Mutational analysis of a nanobody designed against a MaoC family dehydratase

Target, a MaoC family dehydratase from the Terrabacteria group: MQQGKTYQELNIGDRASLKKQITESDVFQFAAVSGDNNPLHLDEEYASRTRFQGRIAHGMLSASLISALIGTVLPGSGNIYVSQTLNFRAPVWFGDVIEAEVEVVEKMERFRVRLRTVCRNQDGVTVIDGEAIVLPPH

Starting binder, a 118-residue nanobody (VHH): QVQLQESGGGLVQAGGSLRLSCAASGTIFSSHFMGWYRQAPGKEREFVATIFNTGRTKYADSVKGRFTISRDNAKNTVYLQMNSLKPEDTAVYYCAVLDFFNPNYDYWGQGTQVTVSS

Folding the sequences together gives this model.
Amino acid sequence: MQQGKTYQELNIGDRASLKKQITESDVFQFAAVSGDNNPLHLDEEYASRTRFQGRIAHGMLSASLISALIGTVLPGSGNIYVSQTLNFRAPVWFGDVIEAEVEVVEKMERFRVRLRTVCRNQDGVTVIDGEAIVLPPH
Amino acid sequence: QVQLQESGGGLVQAGGSLRLSCAASGTIFSSHFMGWYRQAPGKEREFVATIFNTGRTKYADSVKGRFTISRDNAKNTVYLQMNSLKPEDTAVYYCAVLDFFNPNYDYWGQGTQVTVSS
């Protein structure tokens, strides 16, 4: 496994992305591992009576793609994930393809780096936006 | 604030068609779903159709295949095309603009009467 980028190697405007289709199996596995068994995500009859008129994926499941991207791609391994803000903008349906993207927007004091983070569905609709602070090797 | 104005209701014979329109005013469409609900006398309000801010549509089983929801984002207007109408479709139809998160930001129209005669 190759070491991720150091603070000195990161440049403002650096970006990376990854895509994942969100499946029913993923949702059930996320519920099992997280304990988030909200029937909105798991029980079609219950979810059909909500404003969503059917099950939706956990917002945090989609957000987890940001963590995967930060930890494995940009900056990659060796950075500390310090903080993350998340705004959930639209529902994620089973079968949707979610693209997470991160972009370096600021190199801060004490070797911290601010990343813009976003998730979009297959139609380009933003489902999550926010930012992260990370601490890469230096 | 959002104001909703429904139009297109009326009296129609069974098997006929109507097209409902709901014009919305305001600036909060990006986080809102648009939809139609109905309430017959003596019954609870029930779901008819929704179009989400992703463009996905959903329908109640009782209207699937007969009703089509659509929207014109330039006009902030949602439509309900109702075909093959049945007497059981008789109700007051309400337009709704529903917030993704918070029902305190939901908005409802005054309703338009649809009456389907046999």

The site lies mostly on target loops, one stretch bearing Arg51, Phe52 and Gln53, and another running from the strand residue Phe88 through Arg89, Ala90 and Pro91 to Trp93. Numbering is sequential along each chain, and both chains have a Phe52. All structures and binding outcomes described here come from computation, not measurement.

Following Met34→Thr, the binder is predicted to bind the target more strongly. Neither side chain at this CDR1 position makes a lasting contact with the target, so the contacts do not explain the gain. The smaller, β-branched threonine may help position the neighboring binder Phe33. This variant becomes the current lead.

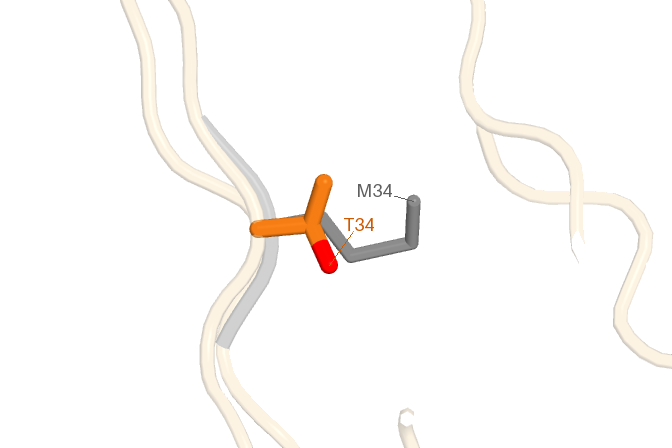
Close-up of Met34→Thr, with the old side chain gray and the new one orange; target residues, blue in these views, are too distant to appear here. Here and below, any dashes link polar atoms that lie close in one sampled model; the discussion ignores those that don't recur across predictions.

For Phe52→Leu/Asn53→Leu, the model expects binding to fall sharply. In CDR2, binder Phe52 rests against target Phe52 and Trp93, whereas leucine reaches only Trp93. Binder Asn53 hydrogen-bonds to the backbone of target Arg89 and touches Ala90; leucine, with no polar side-chain group, does neither. Binder Phe33 and Leu98 also lose contacts, and new hydrogen bonds from binder Tyr37 and Thr50 to target Gln53 evidently do not compensate. The loss cannot be apportioned between the mutations, and neither is kept.

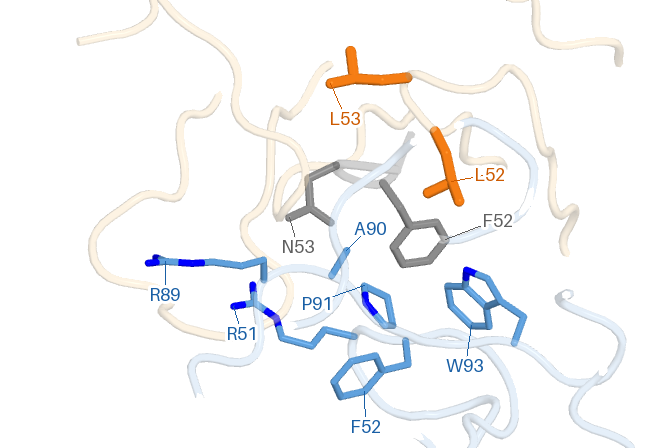
Phe52→Leu/Asn53→Leu, with target Arg51, Phe52, Arg89, Ala90, Pro91 and Trp93.

Asn102→Asp is a predicted regression from the current lead and is dropped. This CDR3 position has no persistent target contact in either form, although binder Phe33 loses touch with target Pro91. The added negative charge may disturb the loop, but the contacts give no clear cause.

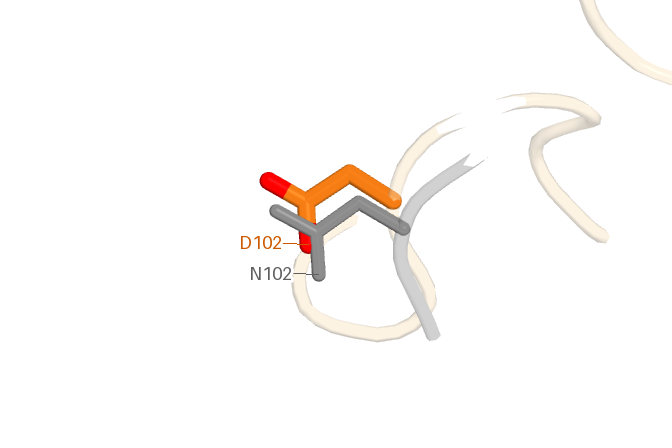
Asn102→Asp, with no target residue near enough to show.

After Arg56→Lys/Asp99→Ser, the computed affinity is about the same, and the current lead stands. Lysine in CDR2 lies against target Trp93 as arginine does. CDR3 residue 99 hydrogen-bonds to target Arg51 through its own backbone, which serine preserves. Binder Ser31 gains contact with target Arg89, while binder Phe33 again parts from target Pro91, suggesting that this loss alone need not be costly.

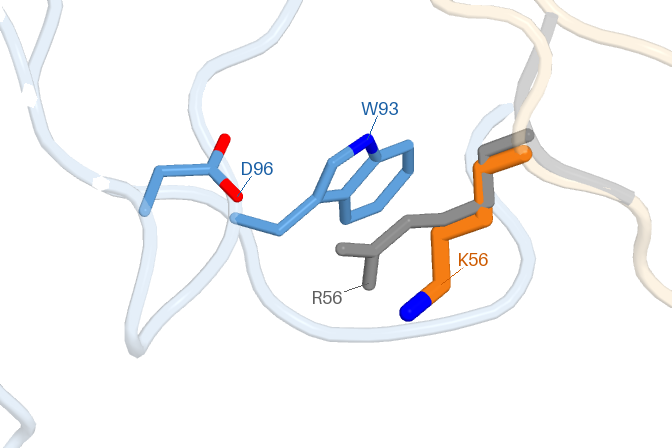
Arg56→Lys, with target Trp93 and Asp96.

Introducing Phe33→Leu/Phe100→Trp greatly decreases the predicted affinity. Phe33 in CDR1 fits against target Arg51, Phe52 and Pro91, while leucine only grazes Arg51. In CDR3, the bulkier Trp100 keeps target Phe52, Ala90 and Pro91 but trades Phe88 and Arg89 for Trp93. Binder Phe101 picks up contacts, yet binder Asn53 loses its hydrogen bond and the Phe52 rings of the two chains separate. Either mutation could be responsible, and both are discarded.

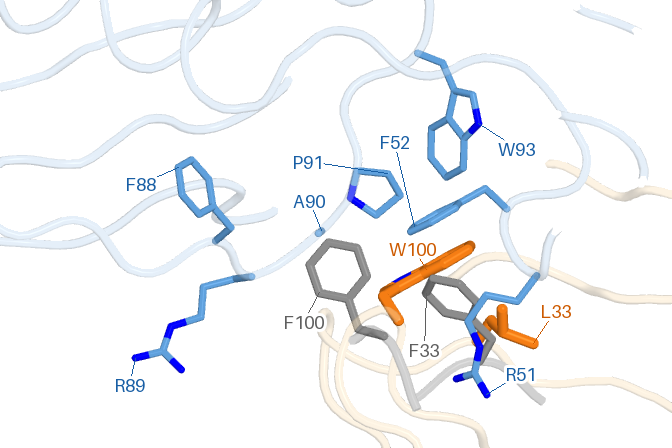
Phe33→Leu/Phe100→Trp, with target Arg51, Phe52, Phe88 to Pro91, and Trp93.

Comparing Phe33→Leu alone with the current lead, the model gives the lead a large advantage. Leucine retains target Arg51 but not Phe52 or Pro91, so this mutation suffices for a large loss. Hydrophobicity alone appears inadequate here: a broad, flat ring probably bridges the two target loops in a way that a shorter, branched chain cannot.

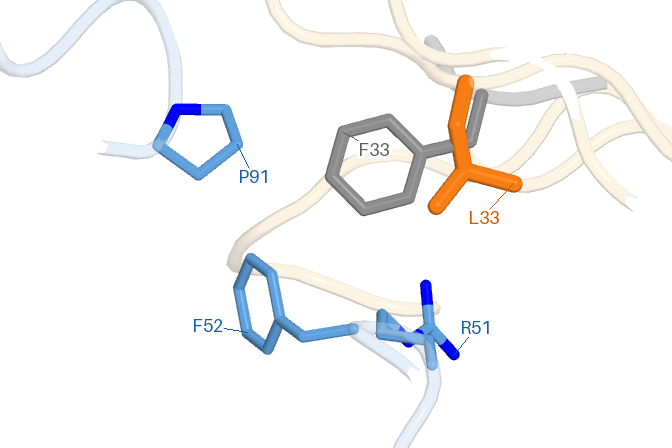
Phe33→Leu, with target Arg51, Phe52 and Pro91.

Following Phe33→Asn, the binder is predicted to bind far more weakly, and the lead is retained. The variant cannot be placed reliably on the target, so its contacts are unknown. A small polar amide is presumably a poor substitute for a ring lying against target Phe52 and Pro91.

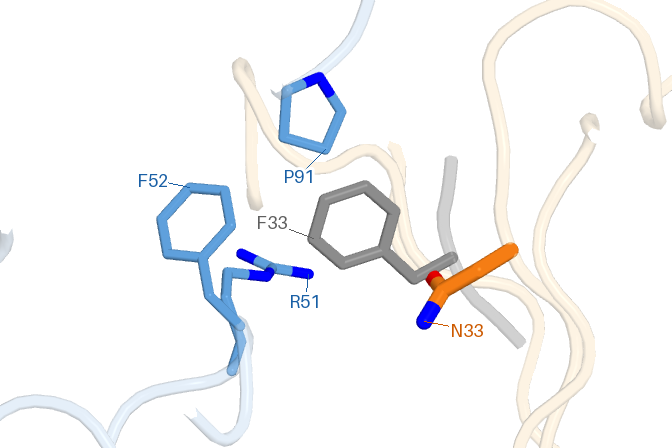
Phe33→Asn, with target Arg51, Phe52 and Pro91.

For Thr57→Ile/Asn104→Asp, the model expects binding to rise. The pair makes a CDR2 residue more hydrophobic and adds a negative charge to CDR3, but neither position steadily engages the target before or after. The gain is unexplained by contacts and cannot be assigned to either mutation. Both join Thr34 in the current lead.

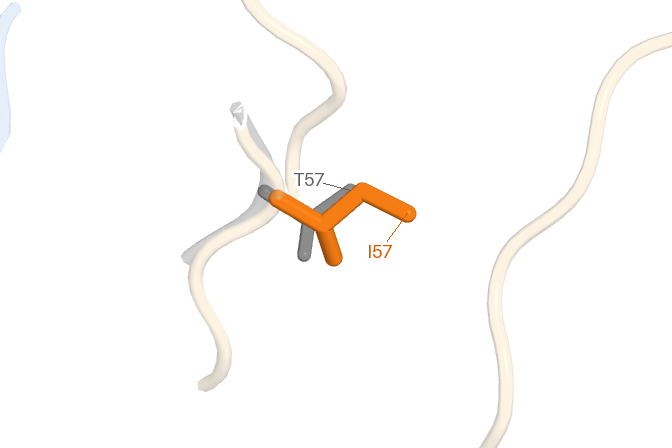
Thr57→Ile, with no target residue near enough to show.

Phe33→Leu/Pro103→Asn is a large predicted step back from the current lead and is not kept. Leu33 again holds only target Arg51, which CDR3 residue 103 merely brushes in either form. Binder Phe100 also loses target Phe88, Arg89 and Ala90, although binder Phe101 gains Arg89. Given its effect in isolation, Leu33 is the likely cause.

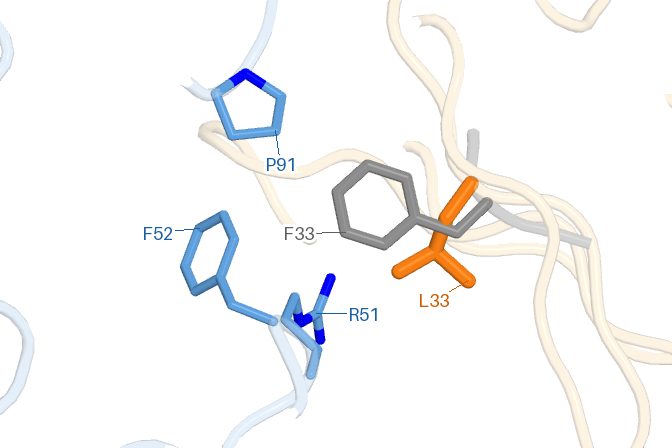
Phe33→Leu, with target Arg51, Phe52 and Pro91.

After Tyr105→Gln, the modelled affinity is essentially the same. This CDR3 residue has no sustained contact with the target as tyrosine or glutamine, which is probably why its ring is dispensable. The lead keeps Tyr105.

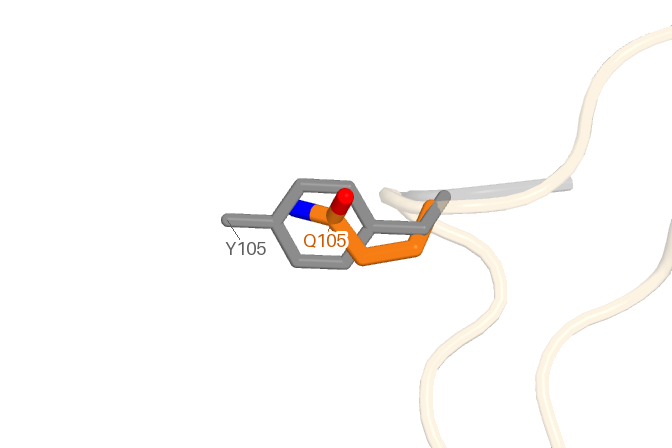
Tyr105→Gln, with no target residue near enough to show.

Introducing Asn53→Tyr/Leu98→Asp greatly decreases the predicted affinity, and no reliable bound arrangement emerges. Tyrosine replaces the compact amide that bonds to the backbone of target Arg89, and aspartate replaces the CDR3 leucine lying along target Arg51. An acid near that arginine might seem attractive, but it sacrifices nonpolar surface and needs suitable geometry to form a salt bridge. The effects cannot be separated, and the pair is dropped.

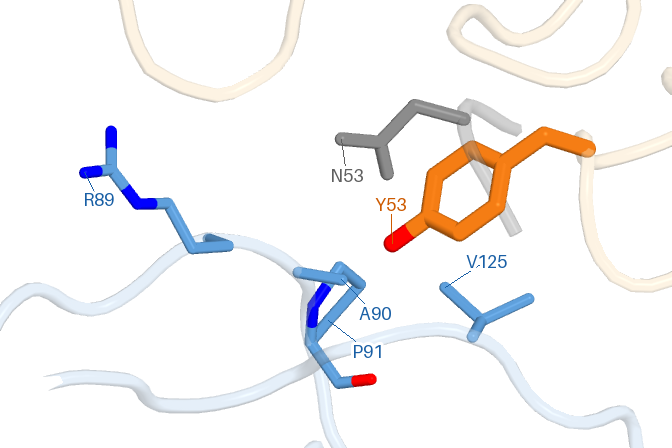
Asn53→Tyr, with target Arg89, Ala90, Pro91 and Val125.

Between Lys58→His/Asp106→Tyr and the current lead, the predicted advantage lies heavily with the lead. Lys58 in CDR2 rests against target Gln53 and hydrogen-bonds to its backbone, while Asp106 in CDR3 forms a salt bridge with target Arg51. The variant yields no dependable model of the complex. Histidine's shorter reach, tyrosine's lack of charge, or both may be responsible.

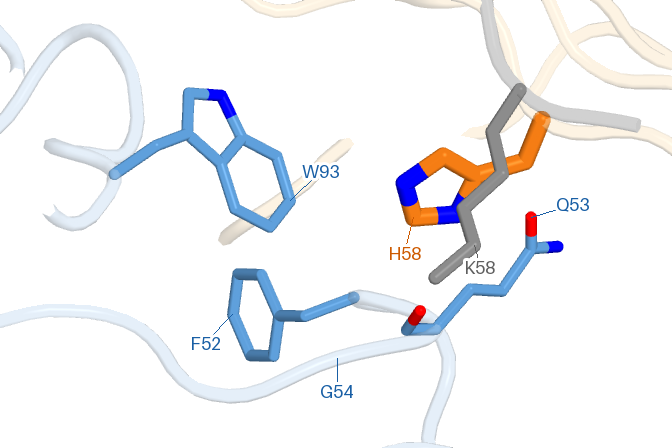
Lys58→His, with target Phe52, Gln53, Gly54 and Trp93.

Following Phe33→Tyr, the binder is expected to bind much more weakly. Tyrosine gains a hydrogen bond to the backbone of target Arg51 but gives up the original ring's packing. Binder Asn53 also loses target Arg89 and Ala90, and binder Leu98 loses target Arg51. The site seems unable to accommodate an extra hydroxyl without rearranging, so the lead keeps phenylalanine.

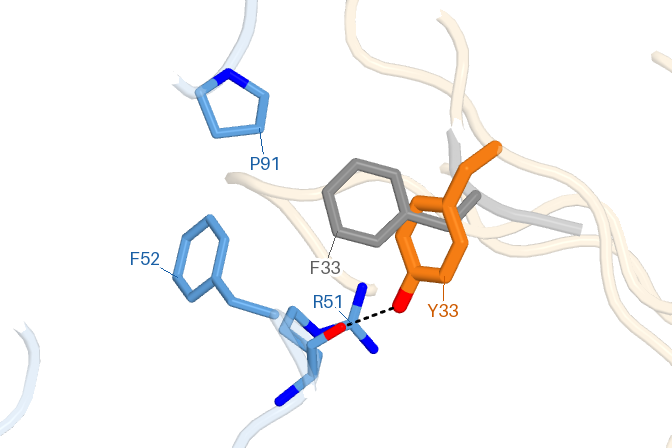
Phe33→Tyr, with target Arg51, Phe52 and Pro91.

For Phe52→Gln, the model expects binding to fall steeply. Glutamine keeps target Trp93 but loses target Phe52. The binder shifts, and its Phe33 leaves target Arg51, Phe52 and Pro91; new contacts, including a hydrogen bond from binder Thr50 to target Gln53, do not make up the difference. The ring at binder position 52 probably helps seat the wider interface, and it stays in the lead.

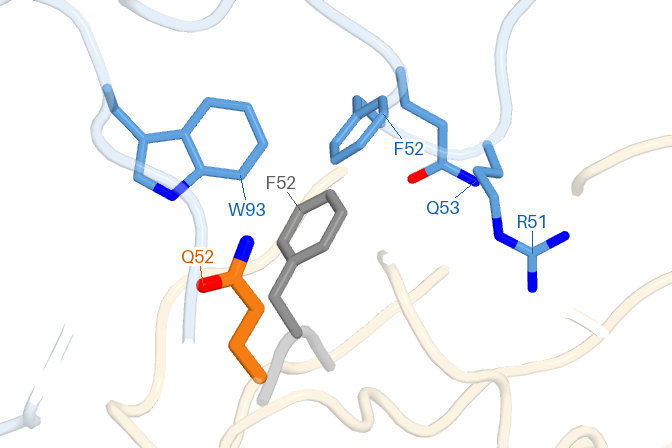
Binder Phe52→Gln, with target Arg51, Phe52, Gln53 and Trp93.

Arg56→Lys alone brings little or no predicted change from the current lead and is not adopted. Both long, positively charged side chains lie against target Trp93, suggesting that the guanidinium group is unnecessary. Binder Thr54 gains target Pro91, and binder Lys58 gains target Trp93 and a hydrogen bond to the backbone of target Phe52, without evident benefit.

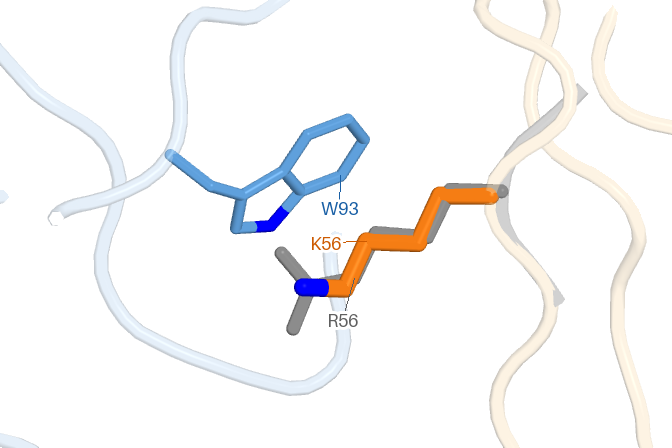
Arg56→Lys, with target Trp93.

After Phe101→Asn, the predicted affinity is higher. In CDR3, Phe101 leans against target Phe88, whereas asparagine hydrogen-bonds to that residue's backbone. A small amide that satisfies an available backbone group on the strand plausibly suits this spot better than a large ring with limited packing. The mutation is carried into the current lead.

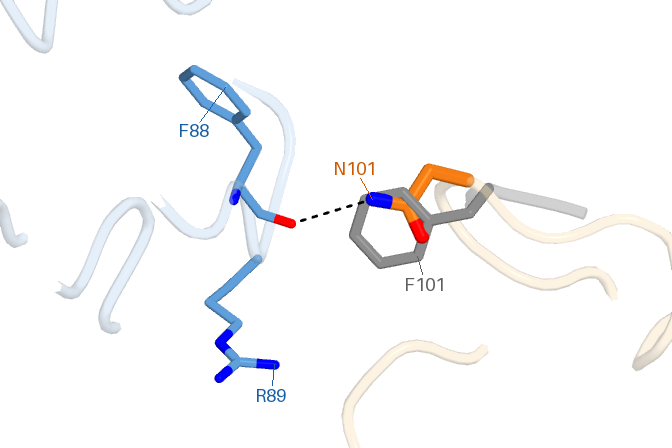
Phe101→Asn, with target Phe88 and Arg89.

Introducing Phe33→Leu/Phe52→Trp greatly decreases the computed affinity, and the binder's placement becomes uncertain. The original rings both meet target Phe52, and enlarging one does not make up for removing the other. Because Leu33 is already damaging alone, the effect of Trp52 remains unknown. The lead is unchanged.

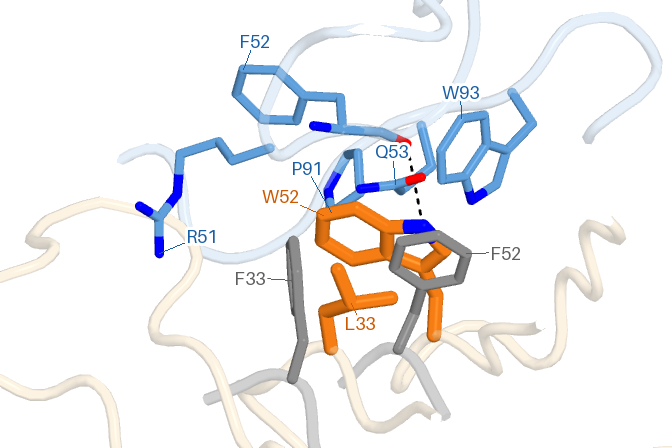
Phe33→Leu/Phe52→Trp, with target Arg51, Phe52, Gln53, Pro91 and Trp93.

The best design overall carries Met34→Thr/Thr57→Ile/Phe101→Asn/Asn104→Asp. It is predicted to bind far better than the starting binder, with a confidently modelled interface.

Final sequence: QVQLQESGGGLVQAGGSLRLSCAASGTIFSSHFTGWYRQAPGKEREFVATIFNTGRIKYADSVKGRFTISRDNAKNTVYLQMNSLKPEDTAVYYCAVLDFNNPDYDYWGQGTQVTVSS

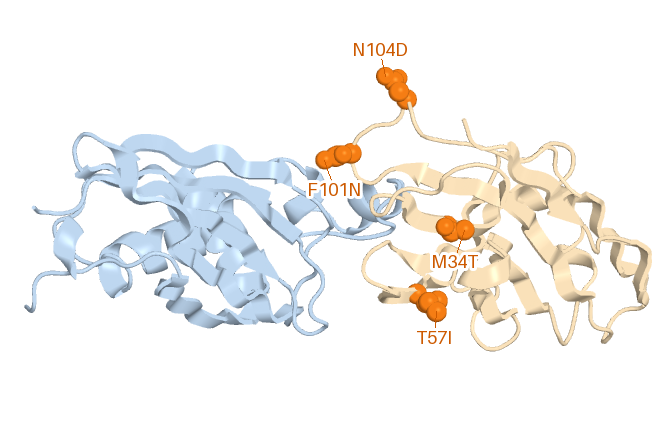
The final complex, with the target pale blue, the binder pale orange and the side chains that differ from the start as orange spheres.

Against this target, the predictions favor an aromatic core of binder Phe33, Phe52 and Phe100 gathered around target Phe52 and extending to Pro91 and Trp93. The evidence is strongest at position 33, where leucine, asparagine and even tyrosine fare far worse. Position 52 favors phenylalanine over glutamine, while Phe100 is changed only alongside another mutation.

Around that core, the predictions favor small amides at binder positions 53 and 101, bonding to the backbone of target Arg89 and Phe88 respectively. They also favor keeping binder Lys58 against target Gln53, and binder Leu98 and Asp106 as nonpolar and acidic partners for target Arg51. Of these positions, only 101 is tested alone. Binder position 56 accepts arginine or lysine, position 105 tolerates glutamine, and Thr34 and the Ile57/Asp104 pair appear to help indirectly. The changes to avoid are those that reshape the core rings, strip away the surrounding polar contacts, or put aspartate at binder position 102.